# Tuning a nanobody against a Segatella HEPN domain protein

The target is a HEPN domain-containing protein from Segatella, and the sequence used here may cover just one domain of it.

Target sequence: MKNGYVETAANRLYYAAYYAVSALLISYKYEASTHNGVIQMFGKVFLRNNIIDKKYGKTFNQLFSLRLTGDYEDRHILDMETEVLPLVEPAKELIDLVSEMAKKQLKELTL

The site combines helices with neighbouring loops, and the binder is a nanobody of 113 residues.

Starting nanobody: DVQLQASGGGSVQAGGSLRLSCVASQNISSNYIMGWYRQVPGSQRERVALIFGVTINYAGSVEGRFTISRDNAKNSIYLQMNNLKPEDSAVYYCRAVRNEEYWGQGTQVTVSS

Predicted complex (target, then binder):
Amino acid sequence: MKNGYVETAANRLYYAAYYAVSALLISYKYEASTHNGVIQMFGKVFLRNNIIDKKYGKTFNQLFSLRLTGDYEDRHILDMETEVLPLVEPAKELIDLVSEMAKKQLKELTL
Amino acid sequence: DVQLQASGGGSVQAGGSLRLSCVASQNISSNYIMGWYRQVPGSQRERVALIFGVTINYAGSVEGRFTISRDNAKNSIYLQMNNLKPEDSAVYYCRAVRNEEYWGQGTQVTVSS
């Protein structure tokens, strides 16, 4: 039960980032339909070409890893204070950056 | 295949300005990562500026002095270089990336003291 709250928080944080990054990729007309596909395309397009600072790639990978670690069957029990909470602010920064970029790009396409 | 033609280089006194142009052989939509790189002999090419849709990034050494822009109607990108310094002297290359990477031939910029 305590583990359920921590794992739920980690999943929600990851999915918020995942959907924001997916929206960015879609706004630039890239296709990626799997979690690994989104991570790899984000890296190839935005990180490798220095469009987005590589620190945001580290944040995204850390969030993805928390999601996997929260899997009941191969468990490392997540600690809210040491593993999840330190990623909240970096995740917000990633989400804000990526969402703003996607919104601006979508306005360019419609006009 | 995208073919890129860079032009606009030349010699200028420190503090001067130049405008580089890069024309593509086909439509360089907002889906292409476009940019300018420069190279001094014996060194690796370094990024100067990138444009990808509405997103623009500059190298720290040129921020505030250089401006990248895009004209989709002319299939072109530009680099306006103001307040030029001798350390800006290099061959400037334009680059286009979508699925493949394409480079222009380069144009020489020389800034004298």

The target's helices supply Y28, K44, V45, F46, R48, M101, K104, Q105, E108 and L109, while its loops add K29, Y30, N49, N50 and I51. Numbering is sequential along each chain and follows no antibody scheme.

All structures here, and all verdicts on whether binding rises, falls or holds, are computed rather than measured. Each step makes one change to the baseline, the best design so far, and is compared with it.

## Around CDR3 and CDR2

How does N99D alter the way the binder recognises the target?

Prediction: Recognition is about the same, so the starting design remains the baseline. N99, in CDR3, has no lasting contact with the target, and aspartate only grazes target K44. Binder N31 gains a backbone hydrogen bond to target Y30, while binder R98 loses its packing against that tyrosine and its bond to the backbone of target Y28. These shifts may roughly cancel.

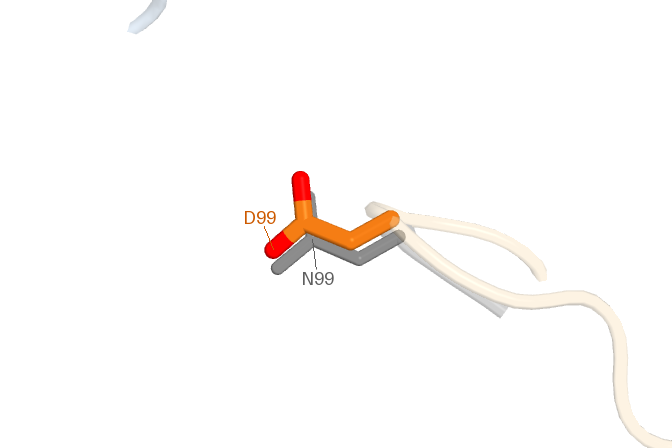
N99D, with the old side chain gray and the new one orange; target residues are blue in close-ups, but none is near enough to draw here. In every panel, a dashed line is a polar contact in that particular model; the text counts only contacts that most of the models share.

Should F52W go into the affinity-maturation round?

Prediction: No; it seems to undermine binding. In CDR2, F52 nestles against target Y28, V45, F46 and I51 and makes a backbone hydrogen bond to Y28. The tryptophan variant has no reliable modelled pose. This hydrophobic patch may be a poor fit for the larger ring system.

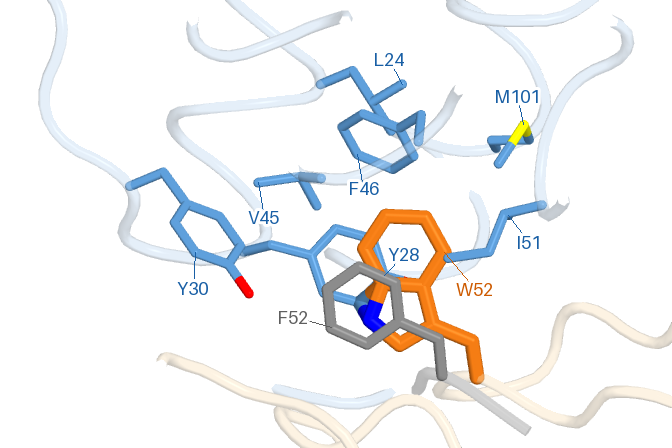
F52W among target Y28, V45, F46 and I51.

What does G53L do to complex formation?

Prediction: Complex formation is disfavoured, and glycine stays. This CDR2 residue lies at the edge of contact with target Y28 and Q105, and with leucine the binder cannot be placed with confidence. Glycine takes little room and permits unusual backbone angles, either of which could matter here.

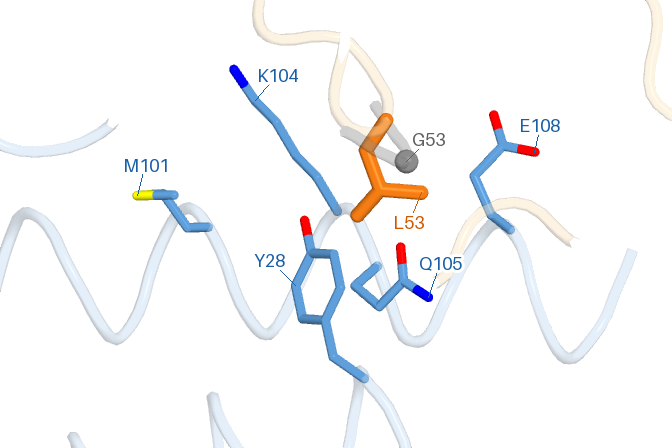
G53L beside target Y28, M101, K104 and Q105.

How does R95G affect recognition of the target?

Prediction: Recognition worsens, so the change is dropped. R95, in CDR3, donates a hydrogen bond to target N49. Glycine has no side chain to do that job, which may explain the loss, although the variant's pose is too uncertain to tell.

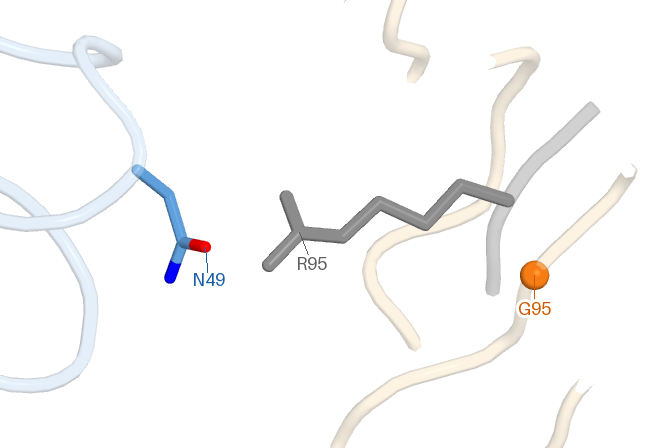
R95G with target N49.

Does L50T belong in the next design?

Prediction: It is optional; binding seems unaffected, and the baseline keeps leucine. In CDR2, L50 rests against target N50 and I51, whereas the shorter threonine only skims I51. Full leucine packing appears dispensable in this design.

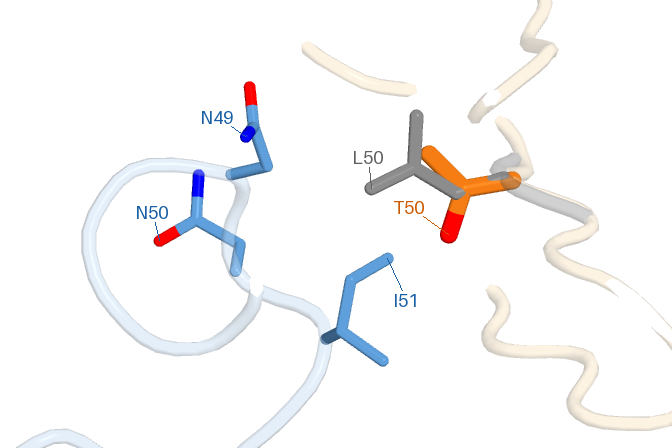
L50T near target N49, N50 and I51.

## The rim of the hydrophobic patch

What is the outcome of N31I for complex formation?

Prediction: Complex formation is favoured, and N31I enters the baseline. In CDR1, N31 only brushes target Y28, K29 and Y30, while isoleucine settles against Y28 and K29. A tyrosine ring and the carbon stem of a lysine both offer nonpolar surface, which probably suits the new side chain. The gain comes despite binder N57 losing its hydrogen bond to the backbone of target I51.

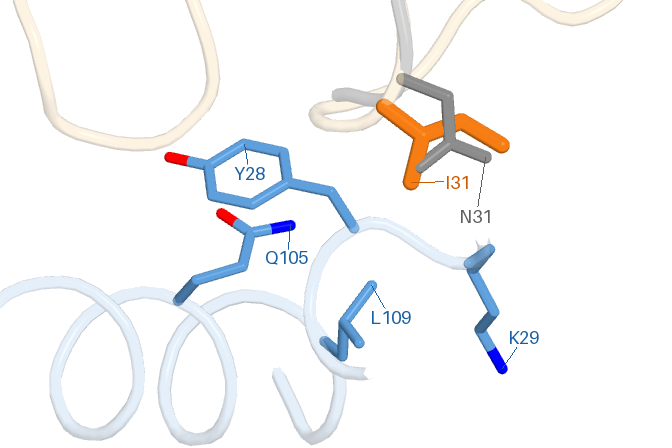
N31I with target Y28, K29, Q105 and L109.

How does V54P alter recognition?

Prediction: Recognition improves, and V54P is carried forward with N31I. Valine at this CDR2 position leans on target K104 and E108; proline keeps K104 and trades E108 for Q105. Proline also restricts the backbone, so it may hold the loop in a shape that fits this helix.

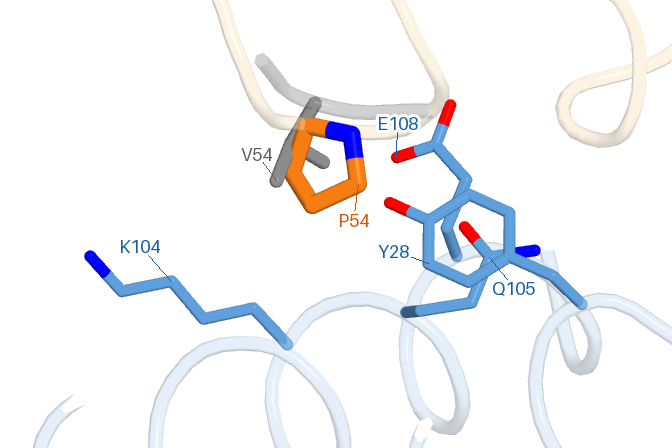
V54P beside target K104, Q105 and E108.

Should V97E be taken into affinity maturation?

Prediction: Yes; it seems to boost binding. V97, in CDR3, makes no consistent contact, but glutamate forms a salt bridge with target R48. Pairing opposite charges is the likely benefit, perhaps helped by a new hydrogen bond from binder framework residue R47 to the backbone of target N49. The baseline is now N31I + V54P + V97E.

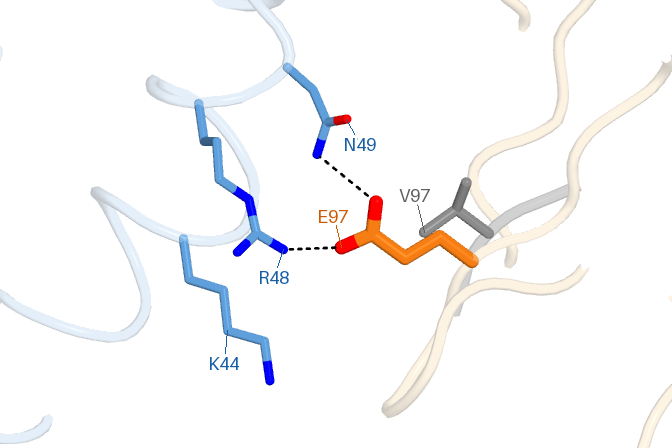
V97E with target K44, R48 and N49.

## Along target Y28, K29 and Y30

How does complex formation respond to G53D?

Prediction: It is strongly disfavoured, and the baseline stands. Where glycine only grazes target Y28 and Q105, aspartate makes a backbone hydrogen bond to Y28, and binder T55 gains packing against target I51. However, binder F52 loses its own backbone bond to target Y28, binder P54 leaves target Q105, and a salt bridge between binder R70 and target E108 disappears. The new bond seems to come at the price of unsettling its surroundings.

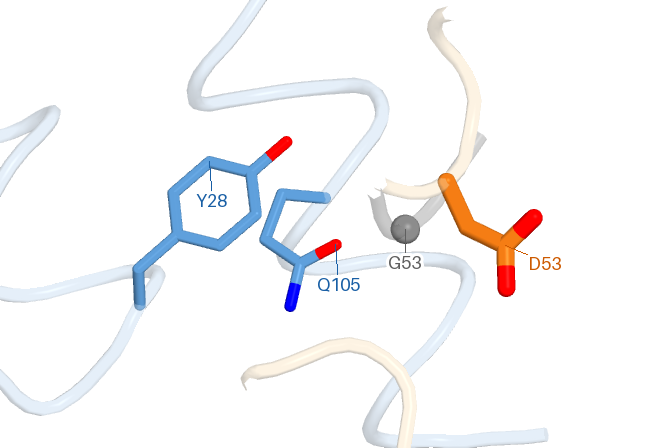
G53D with target Y28 and Q105.

What does R98M do to recognition?

Prediction: Recognition worsens sharply, so arginine stays. In CDR3, R98 hydrogen-bonds to the backbone of target Y28 and K29 and lies against target Y30. Methionine replaces all this with a backbone hydrogen bond to Y30. It is long and flexible, but lacks the side-chain donors that this stretch of target backbone appears to reward.

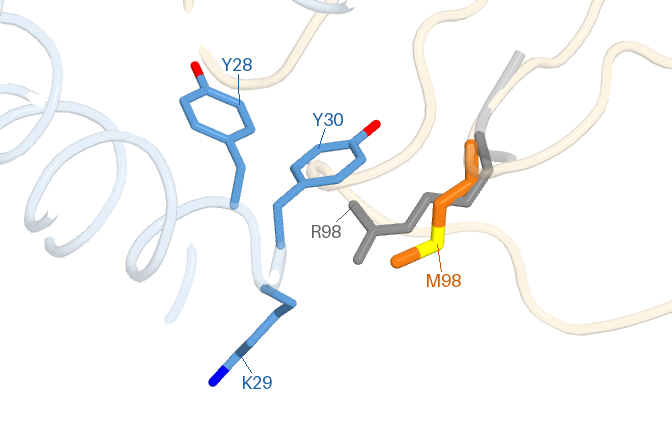
R98M beside target Y28, K29 and Y30.

Is R98F worth carrying forward?

Prediction: No; it seems to weaken binding. Phenylalanine packs against target K29 and Y30, and binder N99 gains backbone hydrogen bonds to target Y30 and K44. These contacts may explain why the setback is milder than with methionine, but they apparently cannot replace arginine's bonds to the target backbone.

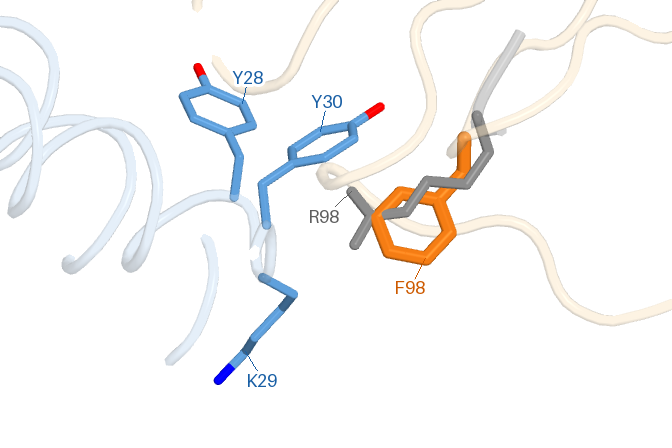
R98F with target Y28, K29 and Y30.

What happens to complex formation with R98E?

Prediction: It is strongly disfavoured, and the change is discarded. No dependable pose emerges, so any explanation rests on chemistry. Backbone carbonyl oxygens, such as those of target Y28 and K29, accept hydrogen bonds from arginine. A negatively charged glutamate side chain cannot donate to them and may be repelled.

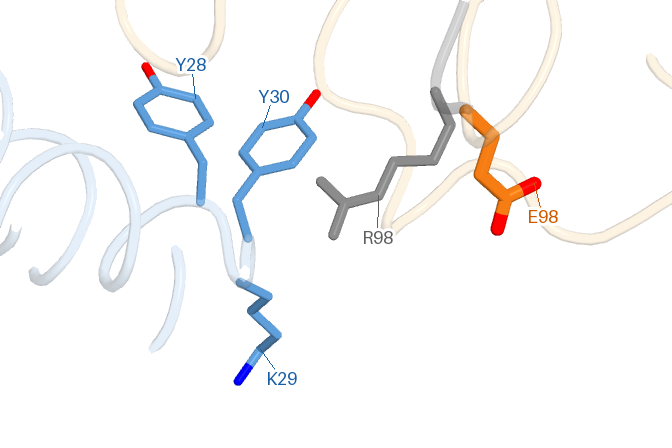
R98E laid onto the baseline's pose, beside target Y28, K29 and Y30.

How does N99W affect the way the target is recognised?

Prediction: Recognition is essentially unchanged, and the baseline keeps asparagine. A glancing contact with target K44 gives way to tryptophan packing against target Y30, without an evident benefit. Since aspartate is also neutral in the earlier step, binder position 99 looks peripheral.

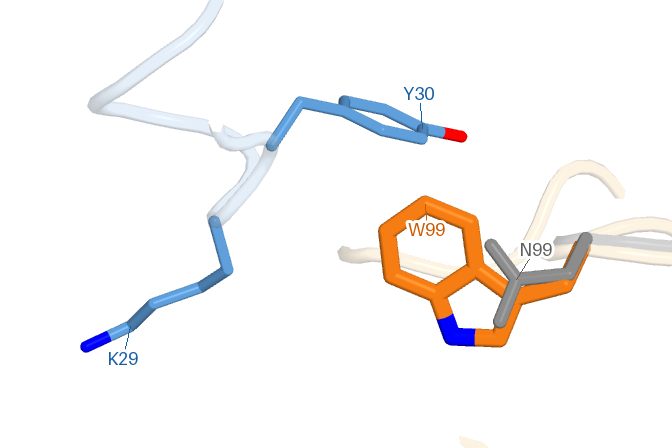
N99W near target K29 and Y30.

## The surface around target I51

Should L50E go into the maturation round?

Prediction: No; it seems to undermine binding severely. Leucine touches target I51, whereas glutamate finds no stable partner. Binder T55 gains packing against I51, but binder I33 loses it, and binder R47 gives up its bond to the backbone of target N49. Given the earlier tolerance of threonine, the likelier problem is a charge beside a hydrophobic surface, more than the missing leucine.

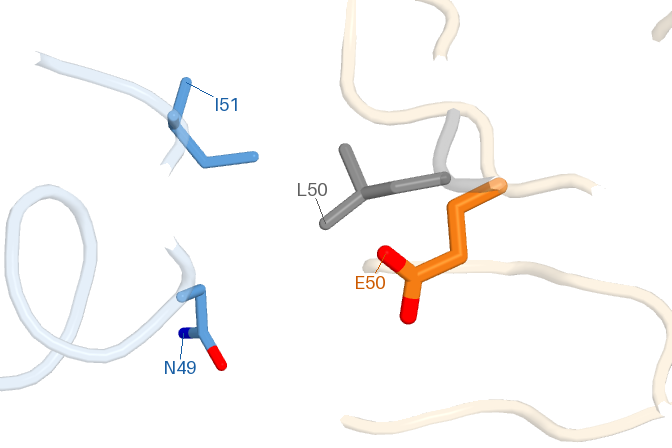
L50E with target N49 and I51.

What is the effect of I33W on complex formation?

Prediction: Complex formation is heavily disfavoured, so isoleucine remains. In CDR1, I33 sits against target N49 and I51. Tryptophan reaches target V45, R48 and I51, and binder P54 picks up target E108, but the packing on target N49 and binder R47's bond to its backbone are lost. The bulky ring may disturb the fit along this loop, though the contacts alone do not explain so large a drop.

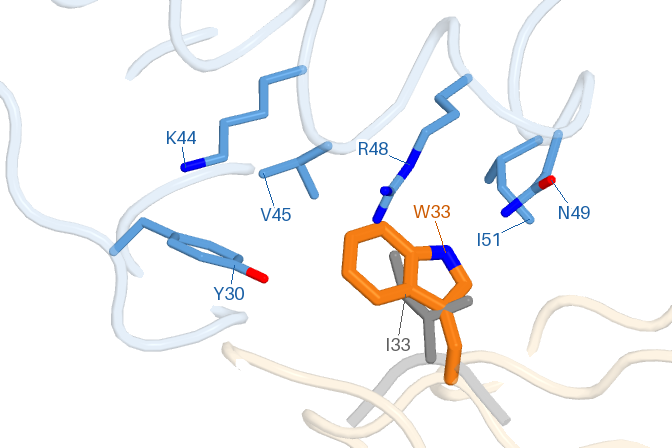
I33W among target V45, R48, N49 and I51.

How does F52T alter recognition of the site?

Prediction: Recognition becomes much worse, and the change is rejected. The binder adopts a different pose, with threonine hydrogen-bonding to target Q105 in place of phenylalanine's contacts with target Y28, V45, F46 and I51. A small polar side chain probably cannot anchor the binder on that patch.

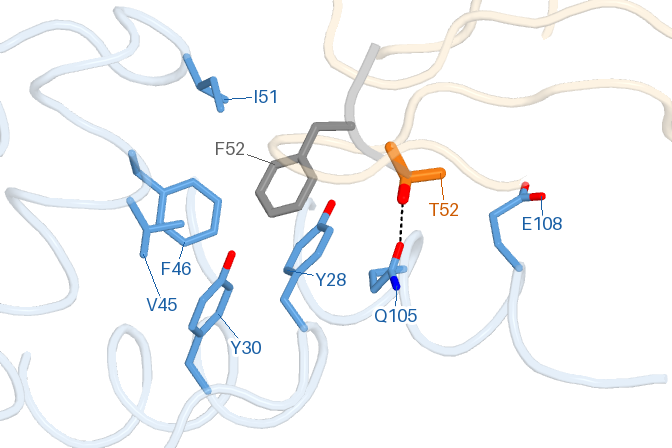
F52T with target Y28, V45, F46, I51 and Q105.

Does F52L merit a place in affinity maturation?

Prediction: No; binding is expected to suffer greatly. Leucine preserves hydrophobic character, yet the variant yields no trustworthy pose. Taken with tryptophan and threonine, this suggests that the patch around target Y28 and F46 selects for the size and flat shape of phenylalanine.

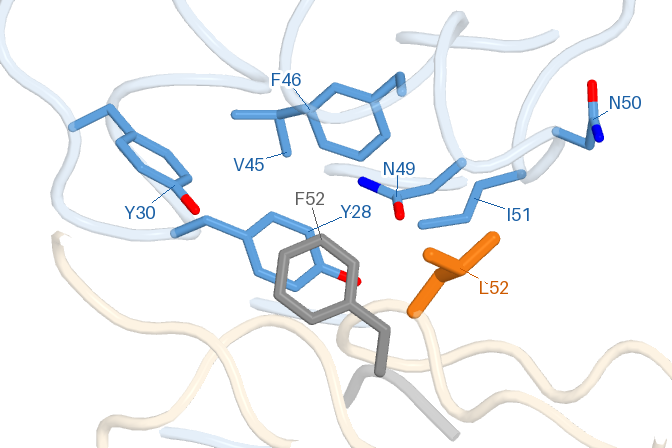
F52L laid onto the baseline's pose, among target Y28, V45, F46 and I51.

What does G53M mean for complex formation?

Prediction: Complex formation is strongly disfavoured, and the baseline holds. Glycine's light contact with target Y28 and Q105 gives way to an uncertain pose. Branched, charged and flexible side chains all fare worse here, which points to a need for glycine's small size or backbone freedom.

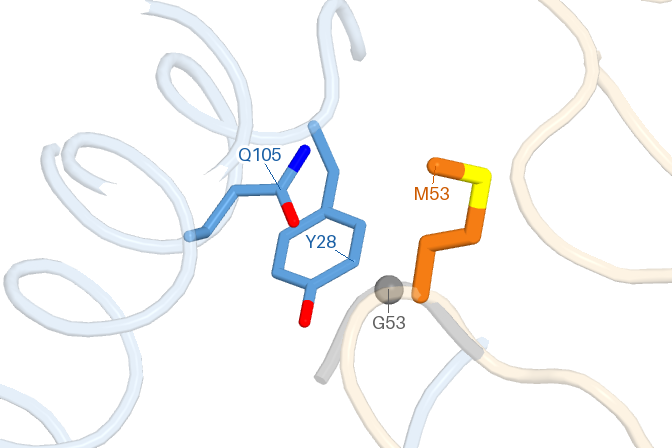
G53M beside target Y28 and Q105.

## The interface as a whole

The best design is N31I + V54P + V97E. It is predicted to be far better than the starting nanobody, and its interface is modelled with confidence.

Final nanobody: DVQLQASGGGSVQAGGSLRLSCVASQNISSIYIMGWYRQVPGSQRERVALIFGPTINYAGSVEGRFTISRDNAKNSIYLQMNNLKPEDSAVYYCRAERNEEYWGQGTQVTVSS

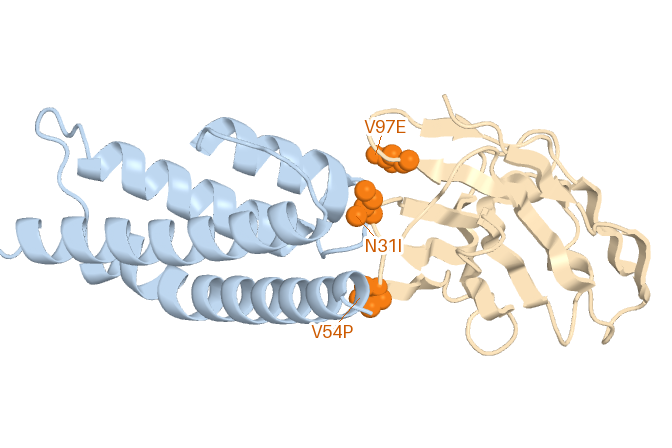
The final complex, with the target pale blue, the binder pale orange and the side chains that differ from the start as orange spheres.

The predictions favour a binder built around F52 and R98: a phenylalanine on the hydrophobic patch of target Y28, V45, F46 and I51, and an arginine that bonds to the backbone of target Y28 and K29 while resting on Y30. They also favour keeping the binder's glycine at 53, isoleucine at 33 and arginine at 95.

Around that core, the modelled preferences are a nonpolar isoleucine at binder position 31 against target Y28 and K29, a proline at 54 against target K104 and Q105, and an acidic glutamate at 97 opposite target R48. Binder position 99 tolerates both replacements tried, and position 50 accepts threonine, at least in the starting design.

The predictions argue against negative charge at binder positions 50 and 98, nonpolar substitutes for R98, tryptophan at 33, and added side chains at 53. At position 52, they favour phenylalanine over every larger or smaller alternative tried.